Target: acetyltransferase from an unclassified Thalassospira.

Target sequence: MAPTVNTVLPEVCFIGPYCVVGTGVTIGERVVLDSYTSVDPGVIIGDDTIVIYRASIGGGAKIGKNCVIGGFIPENTVIGDRSRILGTLTHLHSDASMDWDHHEDSEDSPVVESDVFVGLGALVVGGVKLGRKSYICAGAVVNSDVPEKHIVSRGGKVIHYREWNGKLRHSPFFLG

Starting binder sequence: MAEQIRHLLERAREMFQRGKAQGDPLAFRLAEVLLEILIDQAEVMLEDDGESDEEERELAREIRRDAKEILRELRSQ

This is the structural model for those sequences.
Amino acid sequence: MAPTVNTVLPEVCFIGPYCVVGTGVTIGERVVLDSYTSVDPGVIIGDDTIVIYRASIGGGAKIGKNCVIGGFIPENTVIGDRSRILGTLTHLHSDASMDWDHHEDSEDSPVVESDVFVGLGALVVGGVKLGRKSYICAGAVVNSDVPEKHIVSRGGKVIHYREWNGKLRHSPFFLG
Amino acid sequence: MAEQIRHLLERAREMFQRGKAQGDPLAFRLAEVLLEILIDQAEVMLEDDGESDEEERELAREIRRDAKEILRELRSQ
């Protein structure tokens, strides 16, 4: 099935079958949209980014260069260059007791800096900041800011990479 | 999480087979990206202290083994 593309494409890119690309989307050079991906209106995707099978990018999100997107990106999320997002980023409905008419604080999107890794099955909730070179382990749930060069374990411990008890602490991921 | 990881491995396998059948460098690129991510995730899951049950650890070993096997074949093409 040919993709449905409602925007102007760059000179070089690939859009797989069953993709839907909304209006006003900016697609960088050499971007790959794998099969069954959806890119809602107003999204910006930087050069060389790969959007993996079944990933979904919410409207107005801004995705940097050289990223890998394999999960769900909510509306208006900002993703820095070279970040790999395999898990789910979601808005926070933070106040069940909110009774204020006309308040607009109920939904915040995460801010993801450059060189971040969010693992398969991880869930990042609300307007938290994932600092540069932070590593969110598979299945972890993140609901507070993660400092630069920290690892979040499956159990939610936030650990500077040098304190990680395993081979990950030696990964070139953290250099620079 | 288990379903997501298995699904991604199957996708990587499909892209590898497509690359072989059609001589498609993009399919090989996608497969390689997925396989590297899967191997990294499996290794970290095994290091992630005290948080996984034995079933999840066995899944991680299976994924690591299978993904490494495909990646070796892909790189030897």

All structures and binding changes here are computed by a model, not measured.

## Step 1

Q: How does the binder fare with leucine in place of Gln4 and aspartate in place of Gln41?

A: It underperforms in silico, so the parent sequence stays. Leu4 cannot make glutamine's hydrogen bond to the target's Gly121 backbone. In helix 2, the shorter Asp41 still touches target Leu120 but loses hydrogen bonds to that residue's backbone and to Tyr135. Either replacement could be responsible.

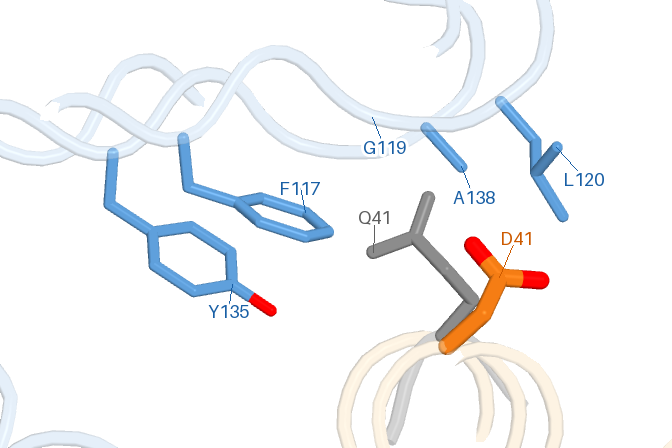
Aspartate (orange) in place of Gln41 (gray), with target residues including Phe117, Leu120 and Tyr135 in blue. Dashes in these pictures mark polar contacts in a single prediction; only those that persist from model to model count as bonds in the text.

## Step 2

Q: What about valine in place of Asp40 and glutamate in place of Gln41?

A: Predicted affinity is about the same, and neither is kept. Val40 trades a hydrogen bond to target Tyr135 for packing against it. Glu41 preserves the bond to the target's Leu120 backbone, plausibly because it has glutamine's reach.

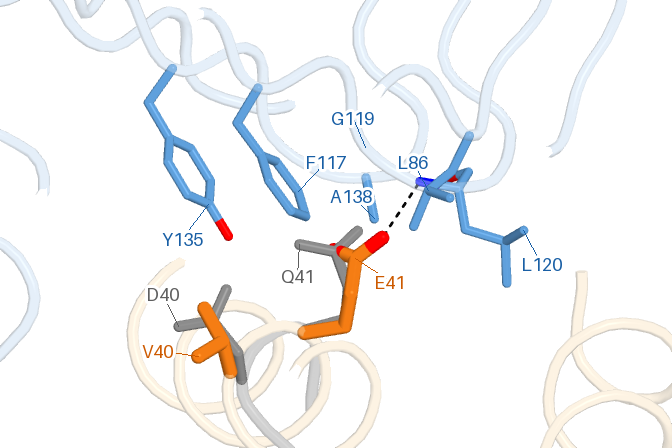
Valine in place of Asp40 and glutamate in place of Gln41, with target Phe117, Leu120 and Tyr135.

## Step 3

Q: What follows from lysine in place of Arg11 and arginine in place of Glu47?

A: Predicted affinity decreases, and both are dropped. Lys11 retains the salt bridge to target Asp34. Arg47, however, loses glutamate's hydrogen bonds to the target's Trp164 and the backbone of Lys167 and Leu168. That lost network is the likelier cause, though it is not tested alone.

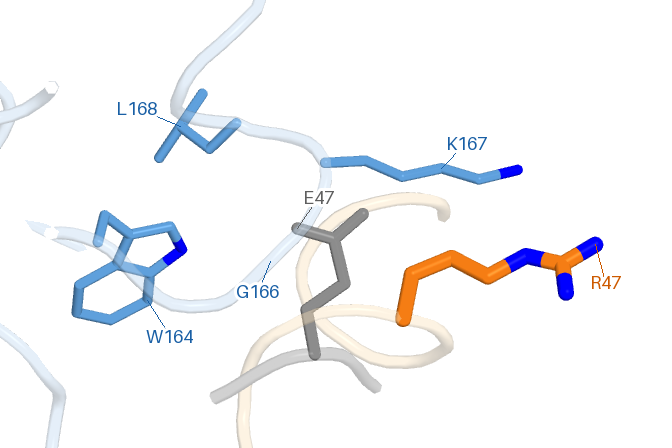
Arginine in place of Glu47, with target Trp164, Lys167 and Leu168.

## Step 4

Q: What happens with glutamine in place of both Arg11 and Glu56?

A: The pair is predicted to destabilize the complex and is discarded. Two salt bridges disappear, one from helix 1 to target Asp34 and one from helix 3 to target Arg154. Gln11 still rests on target Tyr53, but a neutral amide cannot form an ion pair.

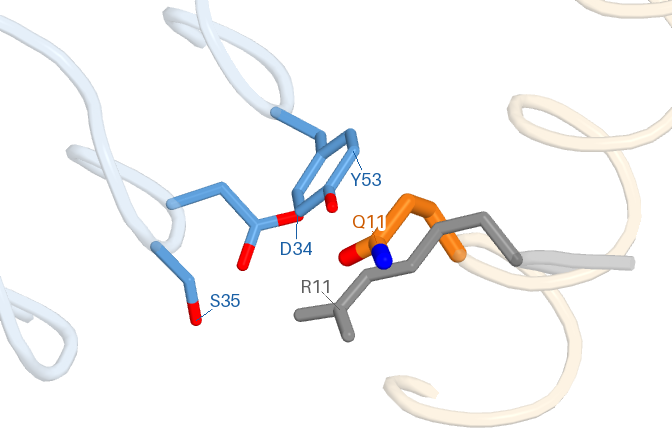
Glutamine in place of Arg11, with target Asp34 and Tyr53.

## Step 5

Q: And leucine in place of Arg11, with isoleucine in place of Ser52?

A: This is expected to be a weaker binder, so the parent sequence stands. Leu11 only grazes target Asp34 and Tyr53, and binder Leu30 loses contact with target Val32. The new loop isoleucine packs against target Arg154, apparently without compensating.

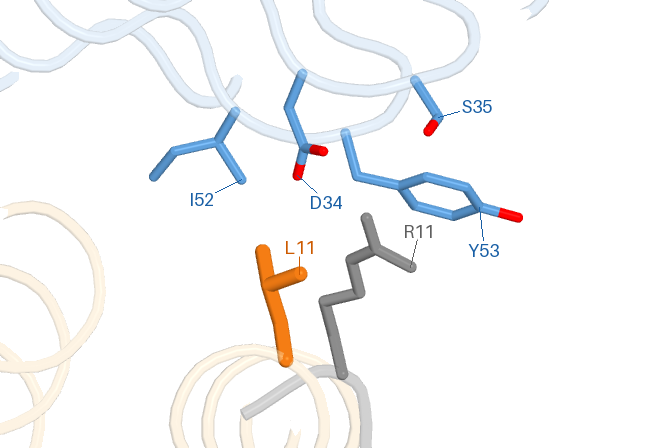
Leucine in place of Arg11, with target Asp34, Ile52 and Tyr53.

## Step 6

Q: What comes of phenylalanine in place of Ile37 and glutamine in place of Glu51?

A: The variant underperforms in silico and is set aside. Phe37 reaches beyond target Leu86 to Ile52, Val68, Arg84 and Phe117, while Gln51 lets go of target Arg154 and Gly155. Binder Gln4, Gln41 and Glu47 also lose contacts, so the ring may shift the fit despite touching more surface.

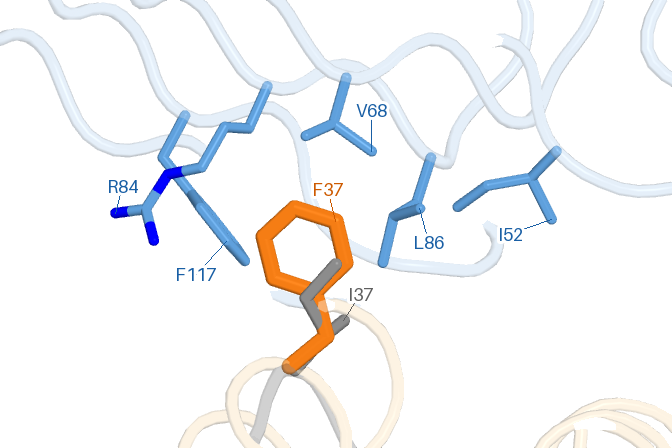
Phenylalanine in place of Ile37, with target Val68, Leu86 and Phe117.

## Step 7

Q: How do arginine in place of Leu30 and threonine in place of Glu47 affect binding?

A: Predicted affinity decreases sharply, and neither is kept. The new arginine forms a salt bridge with target Asp34. Thr47 touches only target Lys167 and seems too short to rebuild glutamate's hydrogen bonds in the region from Trp164 to Leu168.

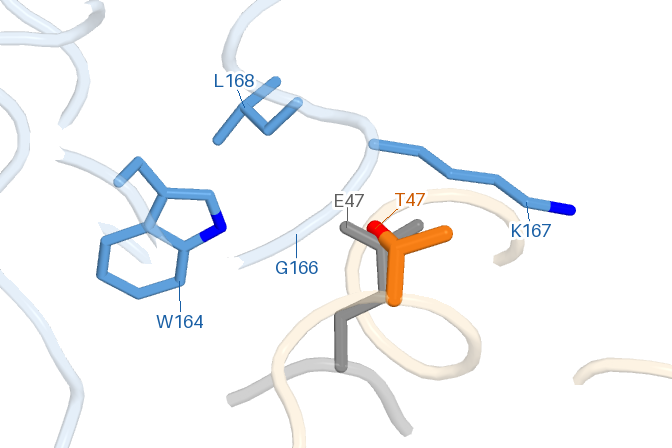
Threonine in place of Glu47, with target Trp164, Lys167 and Leu168.

## Step 8

Q: What is the effect of aspartate in place of Arg11 and glutamine in place of Leu26?

A: The design roughly matches the parent sequence in silico and is not adopted. Gln26 keeps leucine's contacts with target Phe14 and Val32. Asp11 turns the salt bridge with target Asp34 into a meeting of like charges. The contacts do not explain this tolerance, but it suggests the bridge is dispensable.

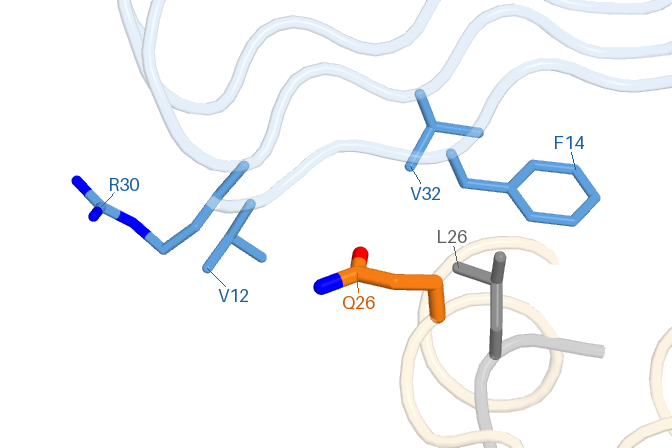
Glutamine in place of Leu26, with target Phe14 and Val32.

## Step 9

Q: What happens with phenylalanine in place of Leu26 and glutamine in place of Glu43?

A: Predicted affinity increases, and this becomes the parent sequence. Phe26, early in helix 2, adds target Cys13 to its contacts with Phe14 and Val32, while Gln43 merely brushes target Lys167. Binder Arg29 also gains a hydrogen bond to the target's Arg30 backbone. A broad ring probably suits this nonpolar patch, although the replacements are not separated.

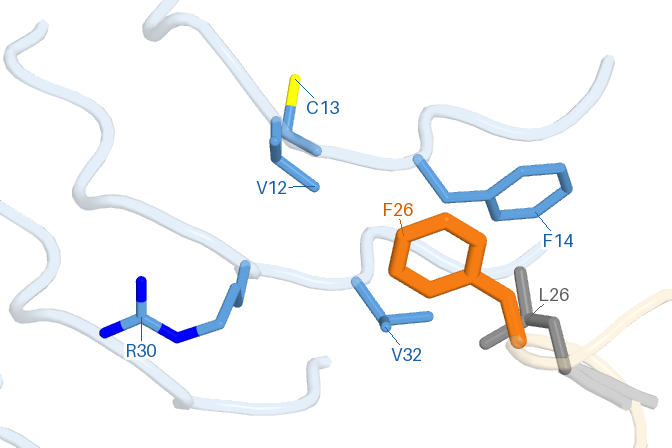
Phenylalanine in place of Leu26, with target Cys13, Phe14 and Val32.

## Step 10

Q: What about glutamate in place of Leu30 and valine in place of Glu51?

A: The design outperforms the parent sequence in silico, and both replacements carry forward. Glu30 gains packing with target Ile50 but sits near the like charge of Asp34. Val51 keeps contact with target Arg154, and binder Phe26 extends onto target Val12 and Arg30. Better seating may outweigh the repulsion, but the contacts give no clear explanation.

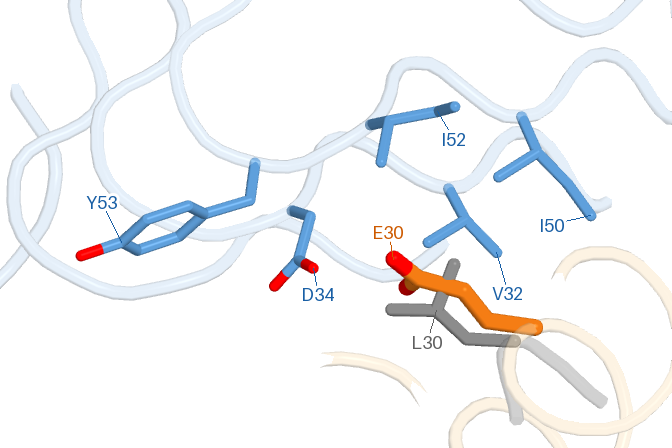
Glutamate in place of Leu30, with target Asp34 and Ile50.

## Step 11

Q: How does the binder fare with tryptophan in place of Gln4 and isoleucine in place of Asp48?

A: It is expected to be a much weaker binder and is discarded. Trp4 leaves target Leu120 without finding another steady partner. Ile48 gives up aspartate's packing with target Ser153, Arg154 and Trp164, plus its hydrogen bond to the Arg154 backbone. Binder Met45, Glu47 and Val51 lose contacts too, suggesting this whole region loosens.

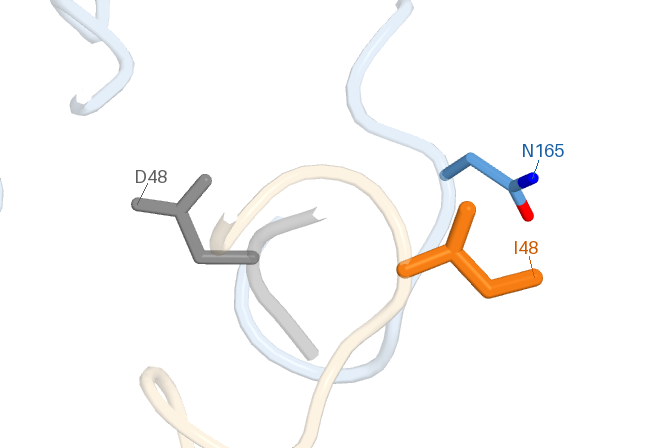
Isoleucine in place of Asp48, with target Asn165 and the old binder overlaid on the new pose.

## Step 12

Q: What follows from phenylalanine in place of Asp40 and lysine in place of Glu47?

A: Predicted affinity hardly moves, so the parent sequence stays. Phe40 exchanges a hydrogen bond for aromatic packing with target Tyr135 and Phe173. Lys47 loses glutamate's bonds but still lies against target Trp164 and Gly166, and gains a backbone hydrogen bond with Asn165. Gains and losses may cancel.

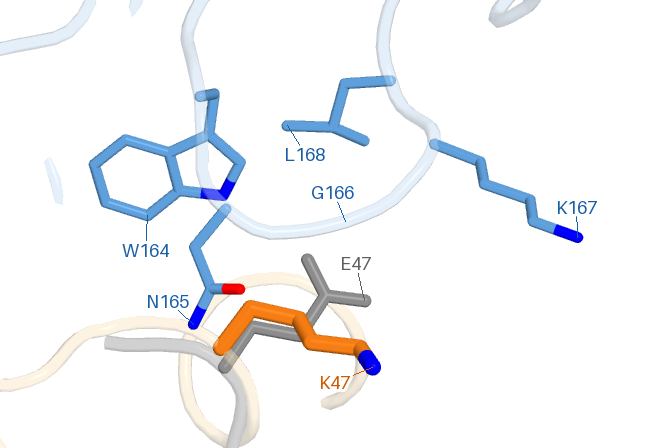
Lysine in place of Glu47, with target Trp164, Asn165 and Gly166.

## Step 13

Q: And tyrosine in place of Arg18, with leucine in place of Glu36?

A: The predicted stability of the complex is essentially unchanged, and neither is kept. Arg18 only skims target Phe14, and Tyr18 has no steady partner. Binder position 36 has none before or after, so there is probably little to gain or lose.

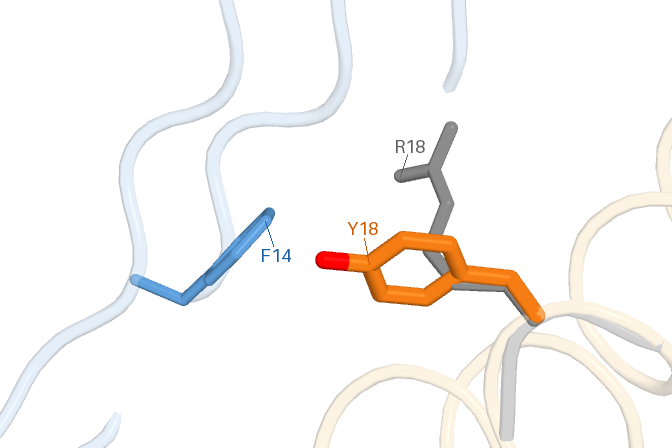
Tyrosine in place of Arg18, with target Phe14.

## Step 14

Q: What comes of isoleucine in place of Gln4 and phenylalanine in place of Gln41?

A: They are predicted to destabilize the complex and are dropped. Phe41 touches target Leu120 and Ala138 but gives up Phe117 and the hydrogen bond to the Leu120 backbone. Binder Ile4 scarcely reaches that leucine, and Ile5 loses it. The ring may be too bulky here.

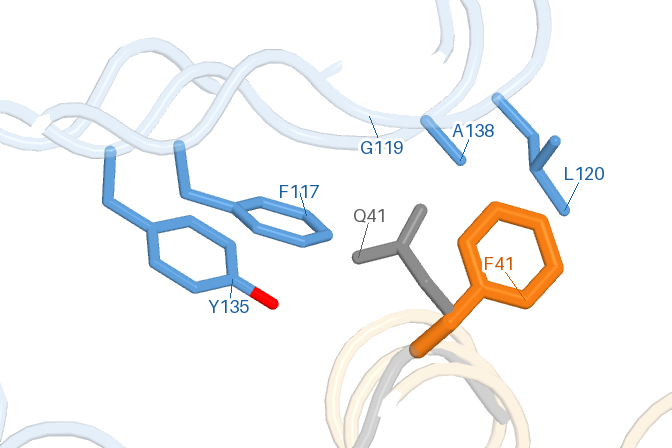
Phenylalanine in place of Gln41, with target Phe117, Leu120 and Ala138.

## Step 15

Q: What is the effect of aspartate in place of Glu30 and tryptophan in place of Glu47?

A: Predicted affinity decreases, and the parent sequence stands. Trp47 packs against target Ile159 and Trp164 but makes none of glutamate's hydrogen bonds. Asp30 still touches target Ile50, while binder Phe26, Arg29 and Val33 each lose some packing. Either end of helix 2 could account for the decline.

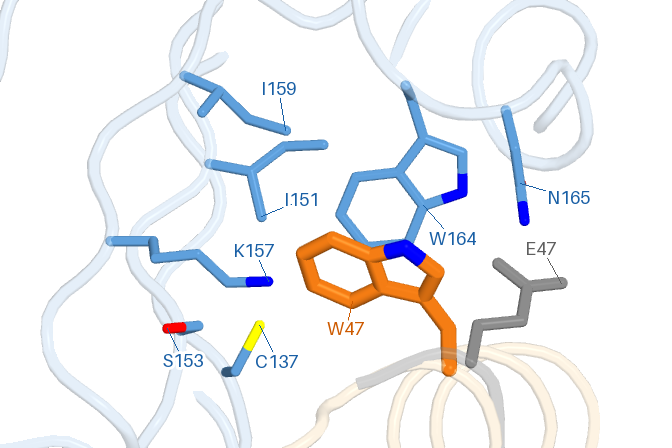
Tryptophan in place of Glu47, with target Ile159 and Trp164.

## Step 16

Q: How do isoleucine in place of Gln41 and aspartate in place of Gly50 affect binding?

A: The variant is expected to bind about equally well and is not adopted. Ile41 keeps target Phe117 but loses the hydrogen bond to Leu120. In the binder's loop, Asp50 gains a salt bridge with target Lys157 and hydrogen bonds to Ser153 and the Gly155 backbone, which may offset that loss.

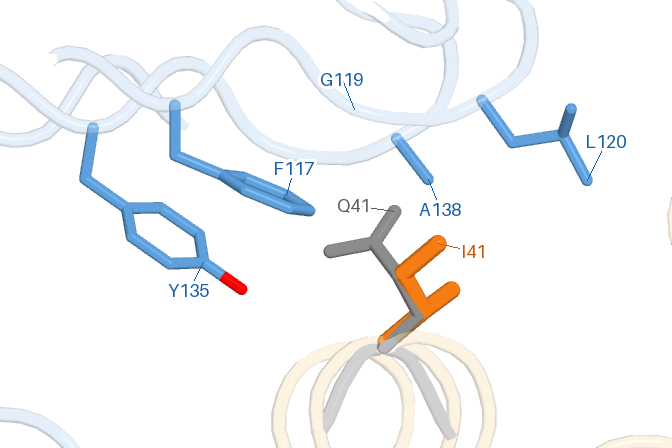
Isoleucine in place of Gln41, with target Phe117 and Leu120.

## Step 17

Q: What happens with leucine in place of Gln4 and glutamate in place of Gln41?

A: The result is a near tie in silico, and neither is kept. Leu4 maintains packing with target Leu120, and Glu41 keeps the bond to its backbone. This hints that the short Asp41 explains step 1 better than Leu4 does, although the parent sequence differs.

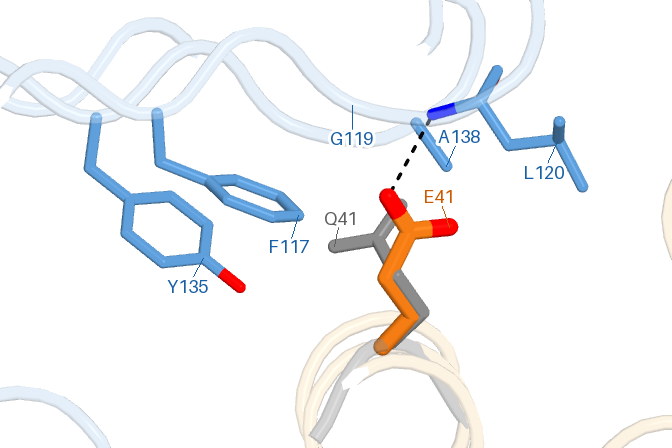
Glutamate in place of Gln41, with target Phe117, Gly119 and Leu120.

## Step 18

Q: What about lysine in place of Glu36 and glutamate in place of Asp40?

A: Predicted affinity holds steady, and the parent sequence remains. Lys36 finds no lasting contact. The longer Glu40 keeps the hydrogen bond to target Tyr135 and adds a salt bridge with Arg84. The cost of stripping water from those charges may cancel the benefit.

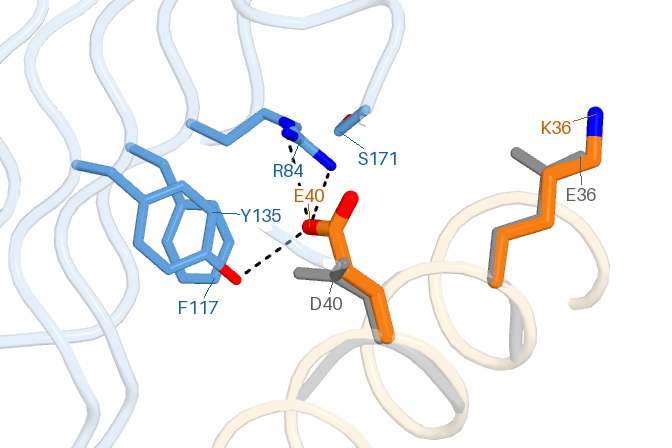
Lysine in place of Glu36 and glutamate in place of Asp40, with target Arg84 and Tyr135.

## What the predictions favor

The best design comes from step 10 and carries Phe26, Glu30, Gln43 and Val51. It is expected to be a stronger binder than the starting design, and its interface is predicted with confidence.

Final sequence: MAEQIRHLLERAREMFQRGKAQGDPFAFREAEVLLEILIDQAQVMLEDDGVSDEEERELAREIRRDAKEILRELRSQ

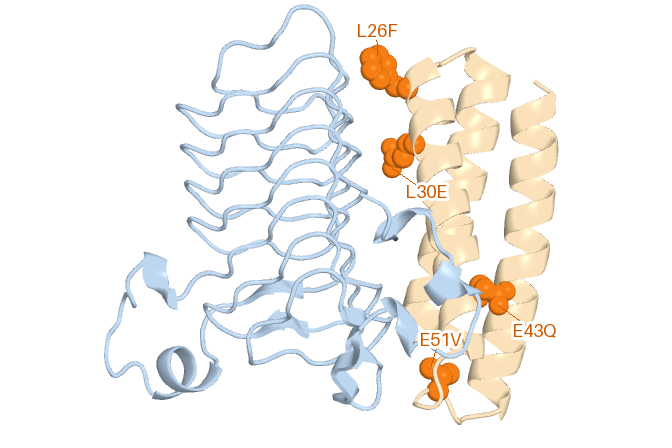
The final complex, with the target pale blue, the binder pale orange and side chains that differ from the start as orange spheres.

The predictions favor a binder whose helix 2 carries most of the interface. Its nonpolar residues cover target surface: Phe26 around Phe14 and Val32, Val33 and Leu34 on Ile50 and Ile52, Ile37 on Leu86 and Phe117, and Val44 on Tyr135 and Leu168. The aromatic ring at 26, glutamate at 30 and valine at 51 all accompany gains, though none is tested alone.

They also favor polar side chains that reach the target's backbone: glutamine or glutamate at binder position 41 for Leu120, glutamate at 47 for Lys167 and Leu168, and aspartate at 48 for Arg154. Binder positions 18, 36 and 40 appear tolerant, and an added salt bridge does not reliably raise predicted affinity.

With the caution that every replacement comes paired with another, the predictions disfavor phenylalanine at binder position 37, aspartate or phenylalanine at 41, glutamine or leucine at 11, and most replacements of Glu47. The largest predicted losses come from threonine at 47 with arginine at 30, and from isoleucine at 48 with tryptophan at 4.